The target is a YARHG domain-containing protein from Nostocales.

Target sequence: NSLNHREFSPVRVKRNSIFARHGRRFDTPGLQKYFDSQPWYRPRYSPKEFPANLLSEIERQNVEYIAKYQDRYRRRHFKK

Starting nanobody, numbered sequentially along the chain: QVQLQESGGGLVQPGGSLRLSCAASGTSSLFFWMGWYRQAPGKERELVASIYFTGSTDYAESVEGRFTISRDNVKNTLYLQMNSLKPEDTAMYYCRDEDTESWGQGTQVTVSS

Predicted complex (target, then binder):
């Protein structure tokens, strides 16, 4: 959400930085604004047009690892 | 912006099956990370199933072995196959695009004799 930087966590930024390094744009305005402020960020592709094969095998594993961590954390805190 | 629309809910007897669908439109892509959540009256919304960028899946303990999440990236449609339904599965079910954190409007599932 573009109204508040506190709506995206450092882990969300870390996961999305993997896509940002390959020029992916973001539909989330606050996230897009964050990456637009990074001197290394060179936007090239809309989310729909982003070629998934730009990610290396290691990058794919990292994106998945982080996402699964986020899901497991949420399940533990919601269920407890 | 992404728009999500669930369908396929309804009234079913215990032991029955339902298949939920979530159609995505707009600029969103189901290539990334999607989830199904449910919320019973008076309770917190809970994550029941996830499908990730690679196609791998994960489930809450309460539904593992009975529910199956899947997707069709050509049609931008997410599915939840629900088998062996129990009264405890009664809830409003929502799909969520985890990348954009966008929610659907929900579809009601009621399991009652």
């Amino acid at each position: 959400n573009s109204l508040n930087h506190r709506e995206f966590s450092p882990v969300r930024v870390k996961r999305n930085s993997i896509f940002a390094r390959h020029g992916r744009r973001f539909d989330t305005p606050g996230l897009q604004k964050y990456f637009d402020s990074q001197p290394w960020y060179r936007p090239r592709y809309s989310p729909k047009e982003f070629p998934a094969n730009l990610l290396s095998e290691i990058e794919r594993q990292n994106v998945e690892y982080i996402a699964k961590y986020q899901d497991r954390y949420r399940r533990r805190h919601f269920k407890k | 912006q992404v728009q999500l629309q669930e369908s396929g809910g309804g009234l079913v007897q215990p032991g029955g099956s339902l298949r939920l669908s979530c159609a995505a439109s707009g600029t969103s892509s189901l290539f990334f990370w999607m989830g199904w959540y449910r919320q019973a009256p008076g309770k917190e919304r809970e994550l029941v199933a996830s499908i990730y960028f690679t196609g791998s899946t994960d489930y809450a303990e309460s539904v593992e072995g009975r529910f199956t999440i899947s997707r069709d990236n050509v049609k931008n449609t997410l599915y939840l196959q629900m088998n062996s339904l129990k009264p405890e599965d009664t809830a409003m079910y929502y799909c969520r695009d985890e990348d954009t954190e966008s929610w659907g409007q929900g579809t009601q599932v009621t399991v009652s004799s």

Every structure and binding outcome here comes from prediction, and nothing has been measured.

With Phe32Tyr/Asp58Ser introduced into the binder, its predicted affinity rises, and this mutant becomes the parent sequence. In CDR1, Tyr32 still rests against target Phe19 but leaves Arg24. In CDR2, Ser58 gives up a salt bridge to target Arg75 and only grazes it. That bridge appears dispensable, though the contacts do not explain the gain.

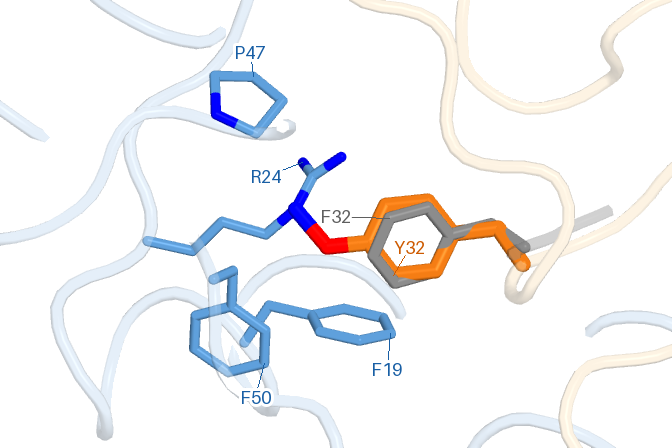
Phe32Tyr beside target Phe19, Arg24, Pro47 and Phe50, with the old side chain gray, the new one orange and target residues blue. Throughout, dashed lines are the polar contacts of just the one model drawn; the text goes by what most predictions agree on, which may be fewer bonds.

As long as Gly26Ala/Thr54Asp/Thr100Leu is included, the binder is predicted to fall far short of the parent sequence. Positions 26 and 100 hardly engage the target either way. Asp54 gains a salt bridge to target Lys68, but puts a negative charge beside Glu64, which Thr54 hydrogen bonds. Repulsion is a plausible cause, since binder Tyr52 and Ser56 also lose contact with Glu64.

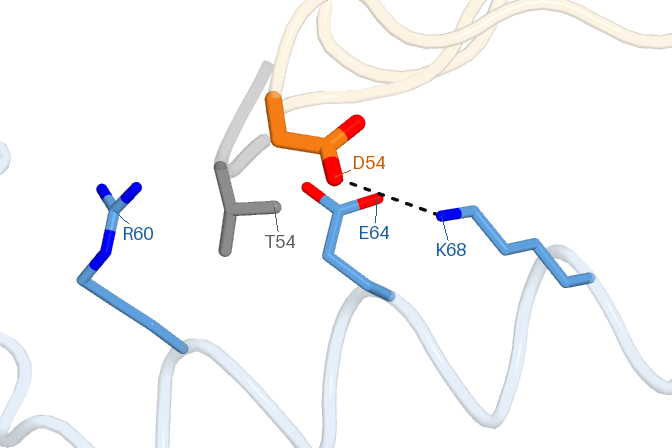
Thr54Asp with target Arg60, Glu64 and Lys68.

When Ser56Ala/Asp99Asn is introduced, modelled binding declines. Ala56 lacks the hydroxyl that hydrogen bonds to target Glu64 and Lys68, and neutral Asn99 in CDR3 cannot keep the salt bridge to target Arg24. Either loss could be responsible.

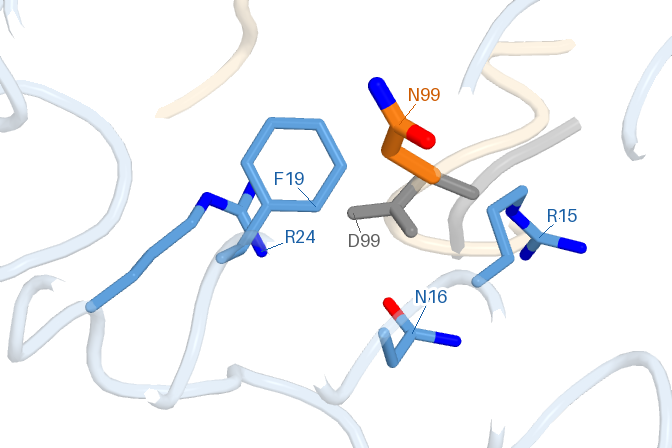
Asp99Asn with target Arg15, Asn16, Phe19 and Arg24.

One would expect Trp33Val/Thr54Asp to bind far more weakly than the parent sequence, and no reliable complex emerges. Trp33 in CDR1 normally lies across target Arg15, Ala67, Gln70, Asp71 and Arg74, hydrogen bonding to Asp71. Valine can neither cover that surface nor donate the bond, although Asp54 is again a suspect too.

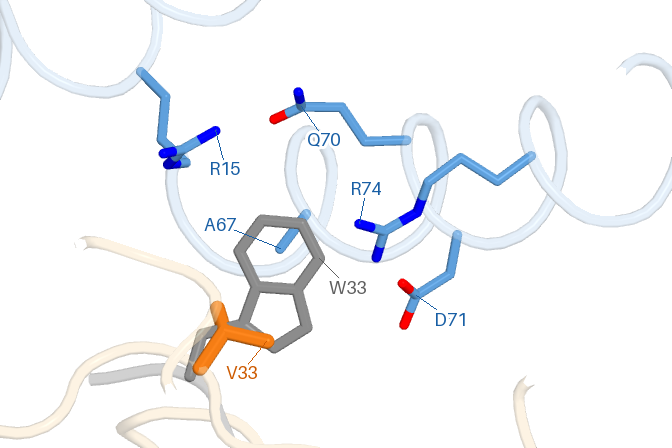
Trp33Val, laid onto the parent's pose, with target Arg15, Ala67, Gln70, Asp71 and Arg74.

With Phe31Met/Ser50Tyr, the binder is predicted to hold the target much less firmly, and its placement becomes uncertain. Phe31 has no consistent target contact, whereas Ser50 in CDR2 hydrogen bonds to target Asp71. A tyrosine ring may simply not fit where that small hydroxyl sits.

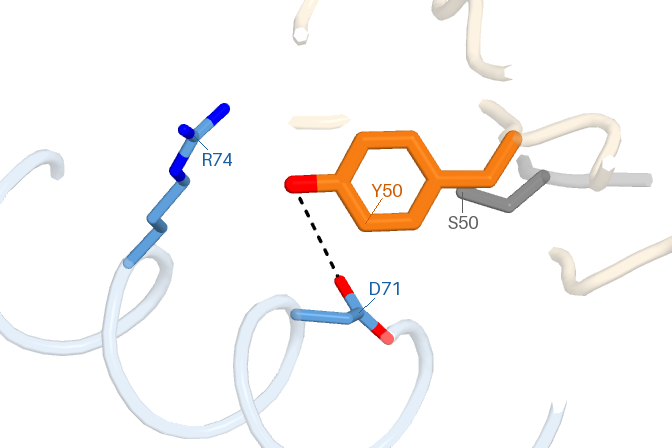
Ser50Tyr with target Asp71 and Arg74.

The expected effect of Trp33His/Thr54Arg on affinity is detrimental. His33 preserves the hydrogen bond to target Asp71, but of the tryptophan's packing it retains only Ala67. Arg54 reaches target Glu57 for a salt bridge and lies along Arg60, Gln61 and Glu64. These additions may fail to repay the loss of the larger ring.

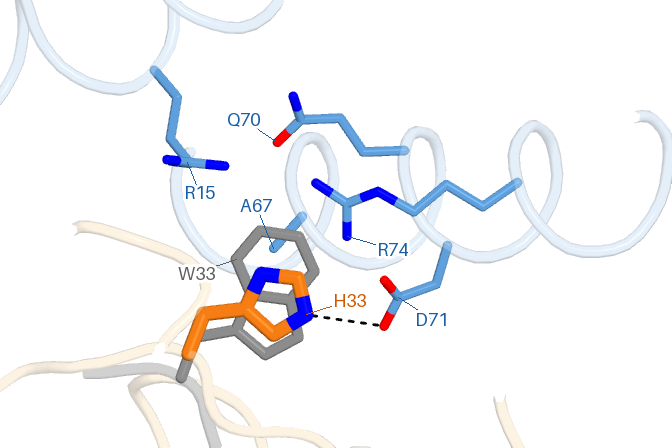
Trp33His with target Arg15, Ala67, Gln70, Asp71 and Arg74.

With Tyr32Phe/Tyr52Phe/Arg96Tyr introduced, computed affinity falls sharply, and the binder has no convincing position on the target. Phe32 merely restores the starting residue. Phe52 removes a CDR2 hydroxyl that bonds to target Asp71, while Tyr96 replaces a CDR3 arginine lying close to the like-charged target Arg74. Any relief of that repulsion is apparently outweighed.

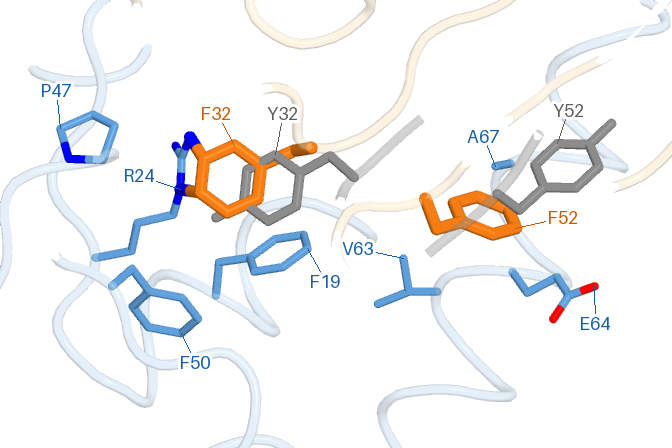
Tyr52Phe and Tyr32Phe with target Phe19, Arg24, Val63, Glu64 and Ala67.

A binder carrying Tyr52Thr/Ser58Asn is predicted to underperform the parent sequence badly, and it too cannot be placed reliably. Ser58 is marginal to the interface, but Tyr52 lies along the target helix over Glu64, Ala67, Lys68 and Asp71. Threonine is probably too short to replace either that packing or the hydrogen bond.

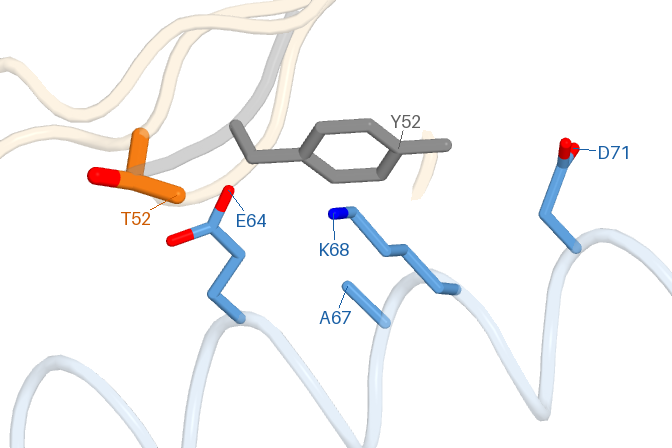
Tyr52Thr with target Glu64, Ala67, Lys68 and Asp71.

When Phe53Leu/Thr54Ser/Ser56His is introduced, predicted binding improves, making this the new parent sequence. Within CDR2, Leu53 keeps target Arg60 but gives up the phenylalanine's contacts with Phe19, Ala52 and Leu55. Ser54 holds target Glu64 through both backbone and side chain, and His56 preserves the bonds to Glu64 and Lys68. Smaller residues at 53 and 54 may seat the loop better, but no single mutation can be credited.

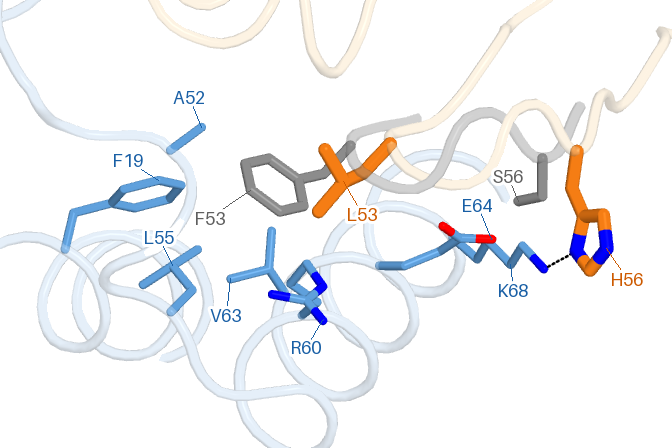
Phe53Leu and Ser56His with target Phe19, Leu55, Arg60, Glu64 and Lys68.

One would expect the Tyr32His/Leu53Phe/Asp99Ser mutant to bind much more weakly. In the current parent sequence, Tyr32 hydrogen bonds to target Arg15 and packs against Phe19 and Val63, all of which His32 loses. Ser99 drops the salt bridge to target Arg24, and Phe53 moves from Arg60 to Val63 and Glu64. The losses around the Arg15 and Arg24 patch seem the likelier cause.

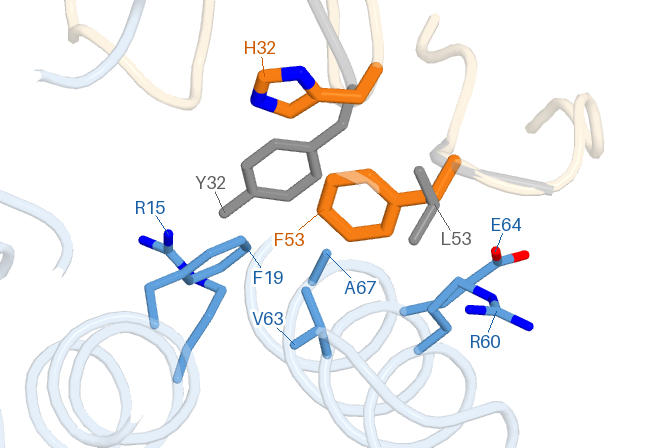
Leu53Phe and Tyr32His with target Arg15, Phe19, Arg60, Val63 and Glu64.

With His56Ser/Ser58Asp/Glu98Asp, the modelled binder holds the target about as firmly, and the parent sequence stays. Ser56 has the same target partners as histidine. Asp58 trades a hydrogen bond to target Arg75 for a salt bridge to Arg72. In CDR3, Asp98 still pairs with target Arg74 while sitting near the like-charged Asp71. The chemistry is largely conserved, which fits the result.

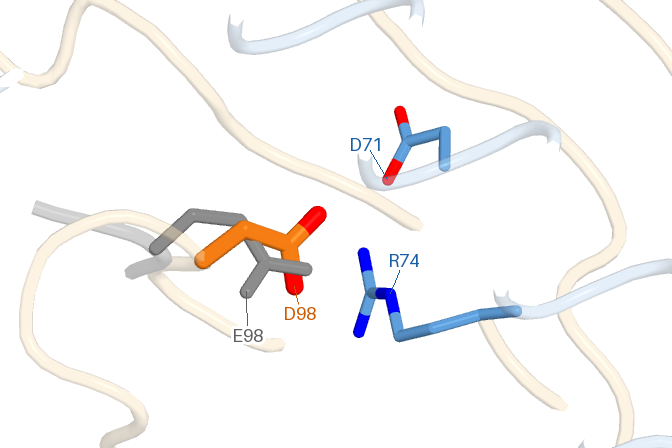
Glu98Asp with target Asp71 and Arg74.

The predicted effect of Leu30Ile/Tyr52Phe/Asp99Glu is strongly detrimental. The binder shifts, and Ile30 in CDR1 meets target Ala52 and Arg60 instead of Phe19 and Phe50. Phe52 keeps the tyrosine's packing but loses the bond to target Asp71. Glu99 keeps its charge yet leaves target Arg24 for Phe19, which suggests that length matters there too.

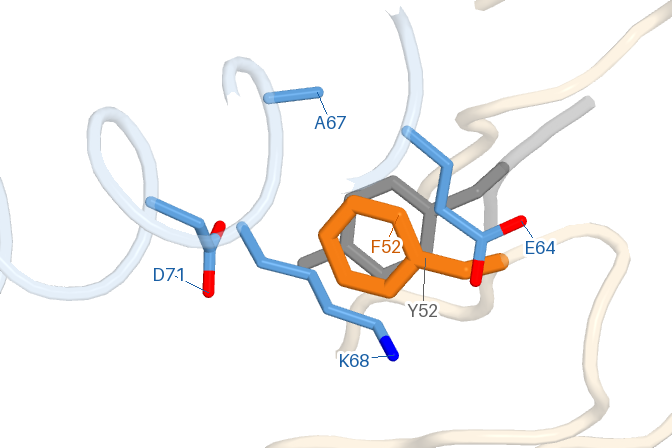
Tyr52Phe with target Glu64, Ala67, Lys68 and Asp71.

With Tyr32Met/Tyr59Glu/Asp99Leu introduced, predicted affinity drops steeply. Met32 packs against target Phe19, Leu55 and Val63 but loses the bond to Arg15, and Leu99 exchanges the Arg24 salt bridge for packing on target Arg15 and Phe19. Position 59 remains peripheral. Hydrophobic contact seems a poor substitute for polar partners to these arginines.

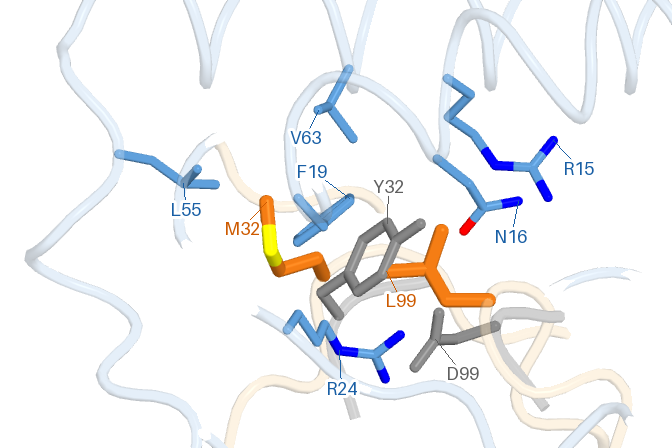
Tyr32Met and Asp99Leu with target Arg15, Phe19, Arg24, Leu55 and Val63.

As long as Leu53Phe/Ser58Lys is included, the binder is expected to trail the parent sequence. Phe53 touches target Arg60 just as leucine does. Lys58 gives up the bond to target Arg75 and reaches Lys68, Phe78 and Lys80, bonding to the backbone of the last. It also brings positive charge close to target Arg72, which may cost more than the new contacts return.

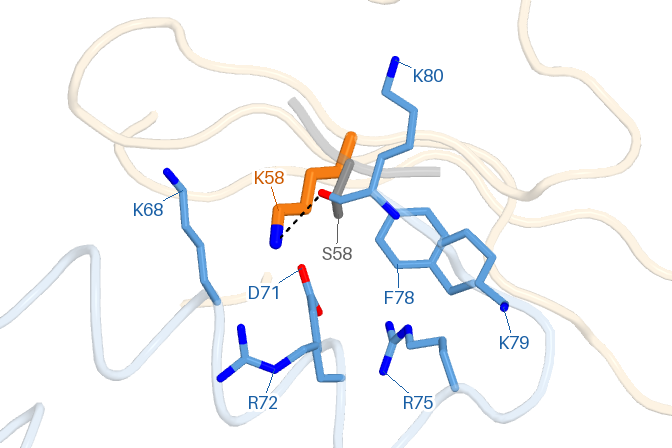
Ser58Lys with target Lys68, Arg72, Arg75, Phe78 and Lys80.

When His56Ser/Glu101Gln is introduced, computed binding improves, and the mutant becomes the parent sequence. Ser56 maintains the bonds to target Glu64 and Lys68. In CDR3, Gln101 replaces a salt bridge to target Arg12 with a hydrogen bond and packing, and binder Ser28 gains a backbone bond to target Arg24. Ser56 also appeared in the mutant that made no difference, which points to Gln101 without isolating it.

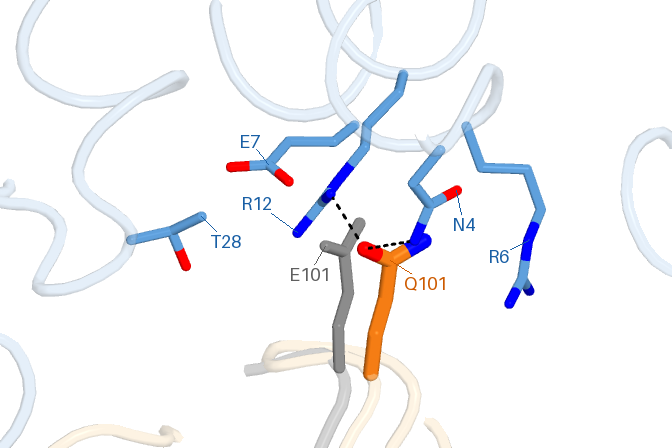
Glu101Gln with target Asn4, Arg6, Glu7, Arg12 and Thr28.

One would expect Thr27Phe/Ser58Val/Asp99Asn to bind far less tightly. Phe27 loses the threonine's backbone bond and packing with target Lys48, and neighbouring Ser28 lets go of target Arg24 and Asp27. Val58 has little to lose. Asn99 bonds to target Arg12 and Arg15 but forfeits the Arg24 salt bridge, so both CDR1 and CDR3 seem to loosen.

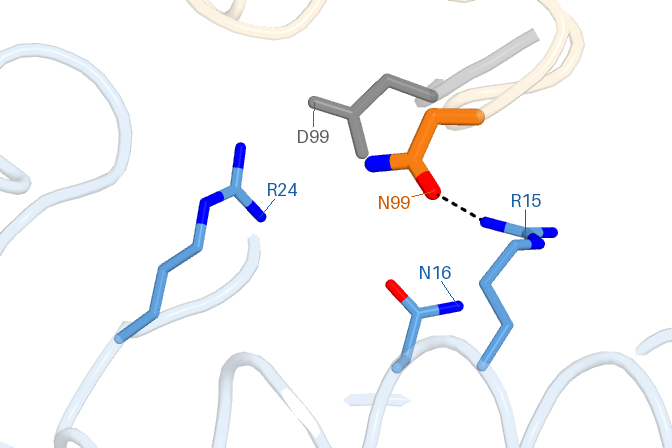
Asp99Asn with target Arg15, Asn16 and Arg24.

With Trp33Asp/Leu53Asp, the binder is predicted to hold the target far less firmly, and no dependable complex forms. Asp33 removes the broad ring and would put a negative charge near target Asp71. Asp53 replaces a leucine that packs against target Arg60 and Val63. Both swap nonpolar surface for a carboxylate, which is probably costly to bury.

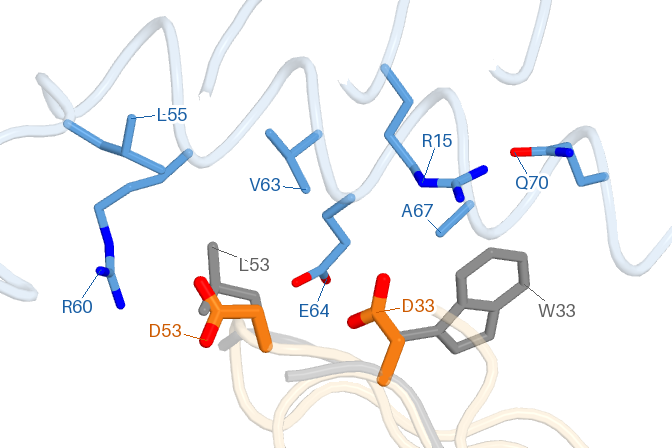
Trp33Asp and Leu53Asp, laid onto the parent's pose, with target Arg15, Arg60, Val63, Ala67 and Gln70.

The best design carries Phe32Tyr/Phe53Leu/Thr54Ser/Asp58Ser/Glu101Gln, with position 56 back to serine. It is predicted to bind far better than the starting nanobody, and its interface is modelled with confidence.

Final sequence: QVQLQESGGGLVQPGGSLRLSCAASGTSSLFYWMGWYRQAPGKERELVASIYLSGSTSYAESVEGRFTISRDNVKNTLYLQMNSLKPEDTAMYYCRDEDTQSWGQGTQVTVSS

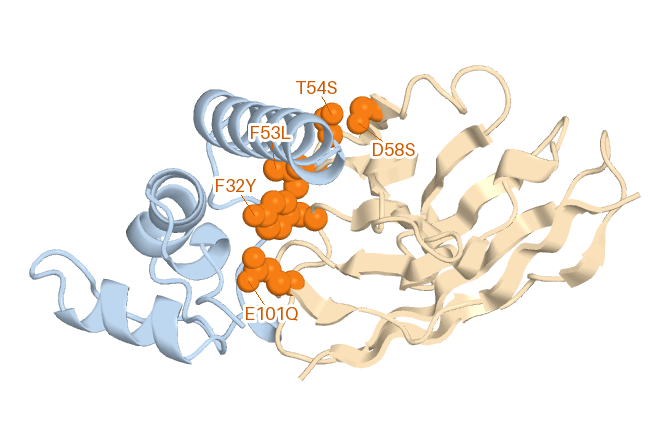
The whole final complex, with the target pale blue, the binder pale orange and side chains that differ from the start as orange spheres.

The predictions favor a binder that covers the target helix from Arg60 to Arg75 with aromatic rings and small hydrogen bonding groups. Binder Trp33 and Tyr52 supply the packing and join Ser50 in bonding to target Asp71. Leu53 rests on target Arg60 and Val63, Ser54 and either serine or histidine at 56 engage Glu64, and an acidic residue at 98 pairs with Arg74.

On the neighbouring target patch, they favor binder Leu30 and Tyr32 against Phe19, the tyrosine hydroxyl toward Arg15, and Asp99 opposite Arg24. Every mutant that replaces Asp99 fares worse, though none changes it alone. Salt bridges at binder positions 58 and 101 appear optional, and neutral polar residues serve well there.

Because mutations always come in groups, the warnings are inferences. The predictions argue against shrinking binder Trp33 or Tyr52, removing the hydroxyl at 52, adding bulk at 50, placing an acid at 54 beside target Glu64, and putting lysine at 58 among the target's basic residues.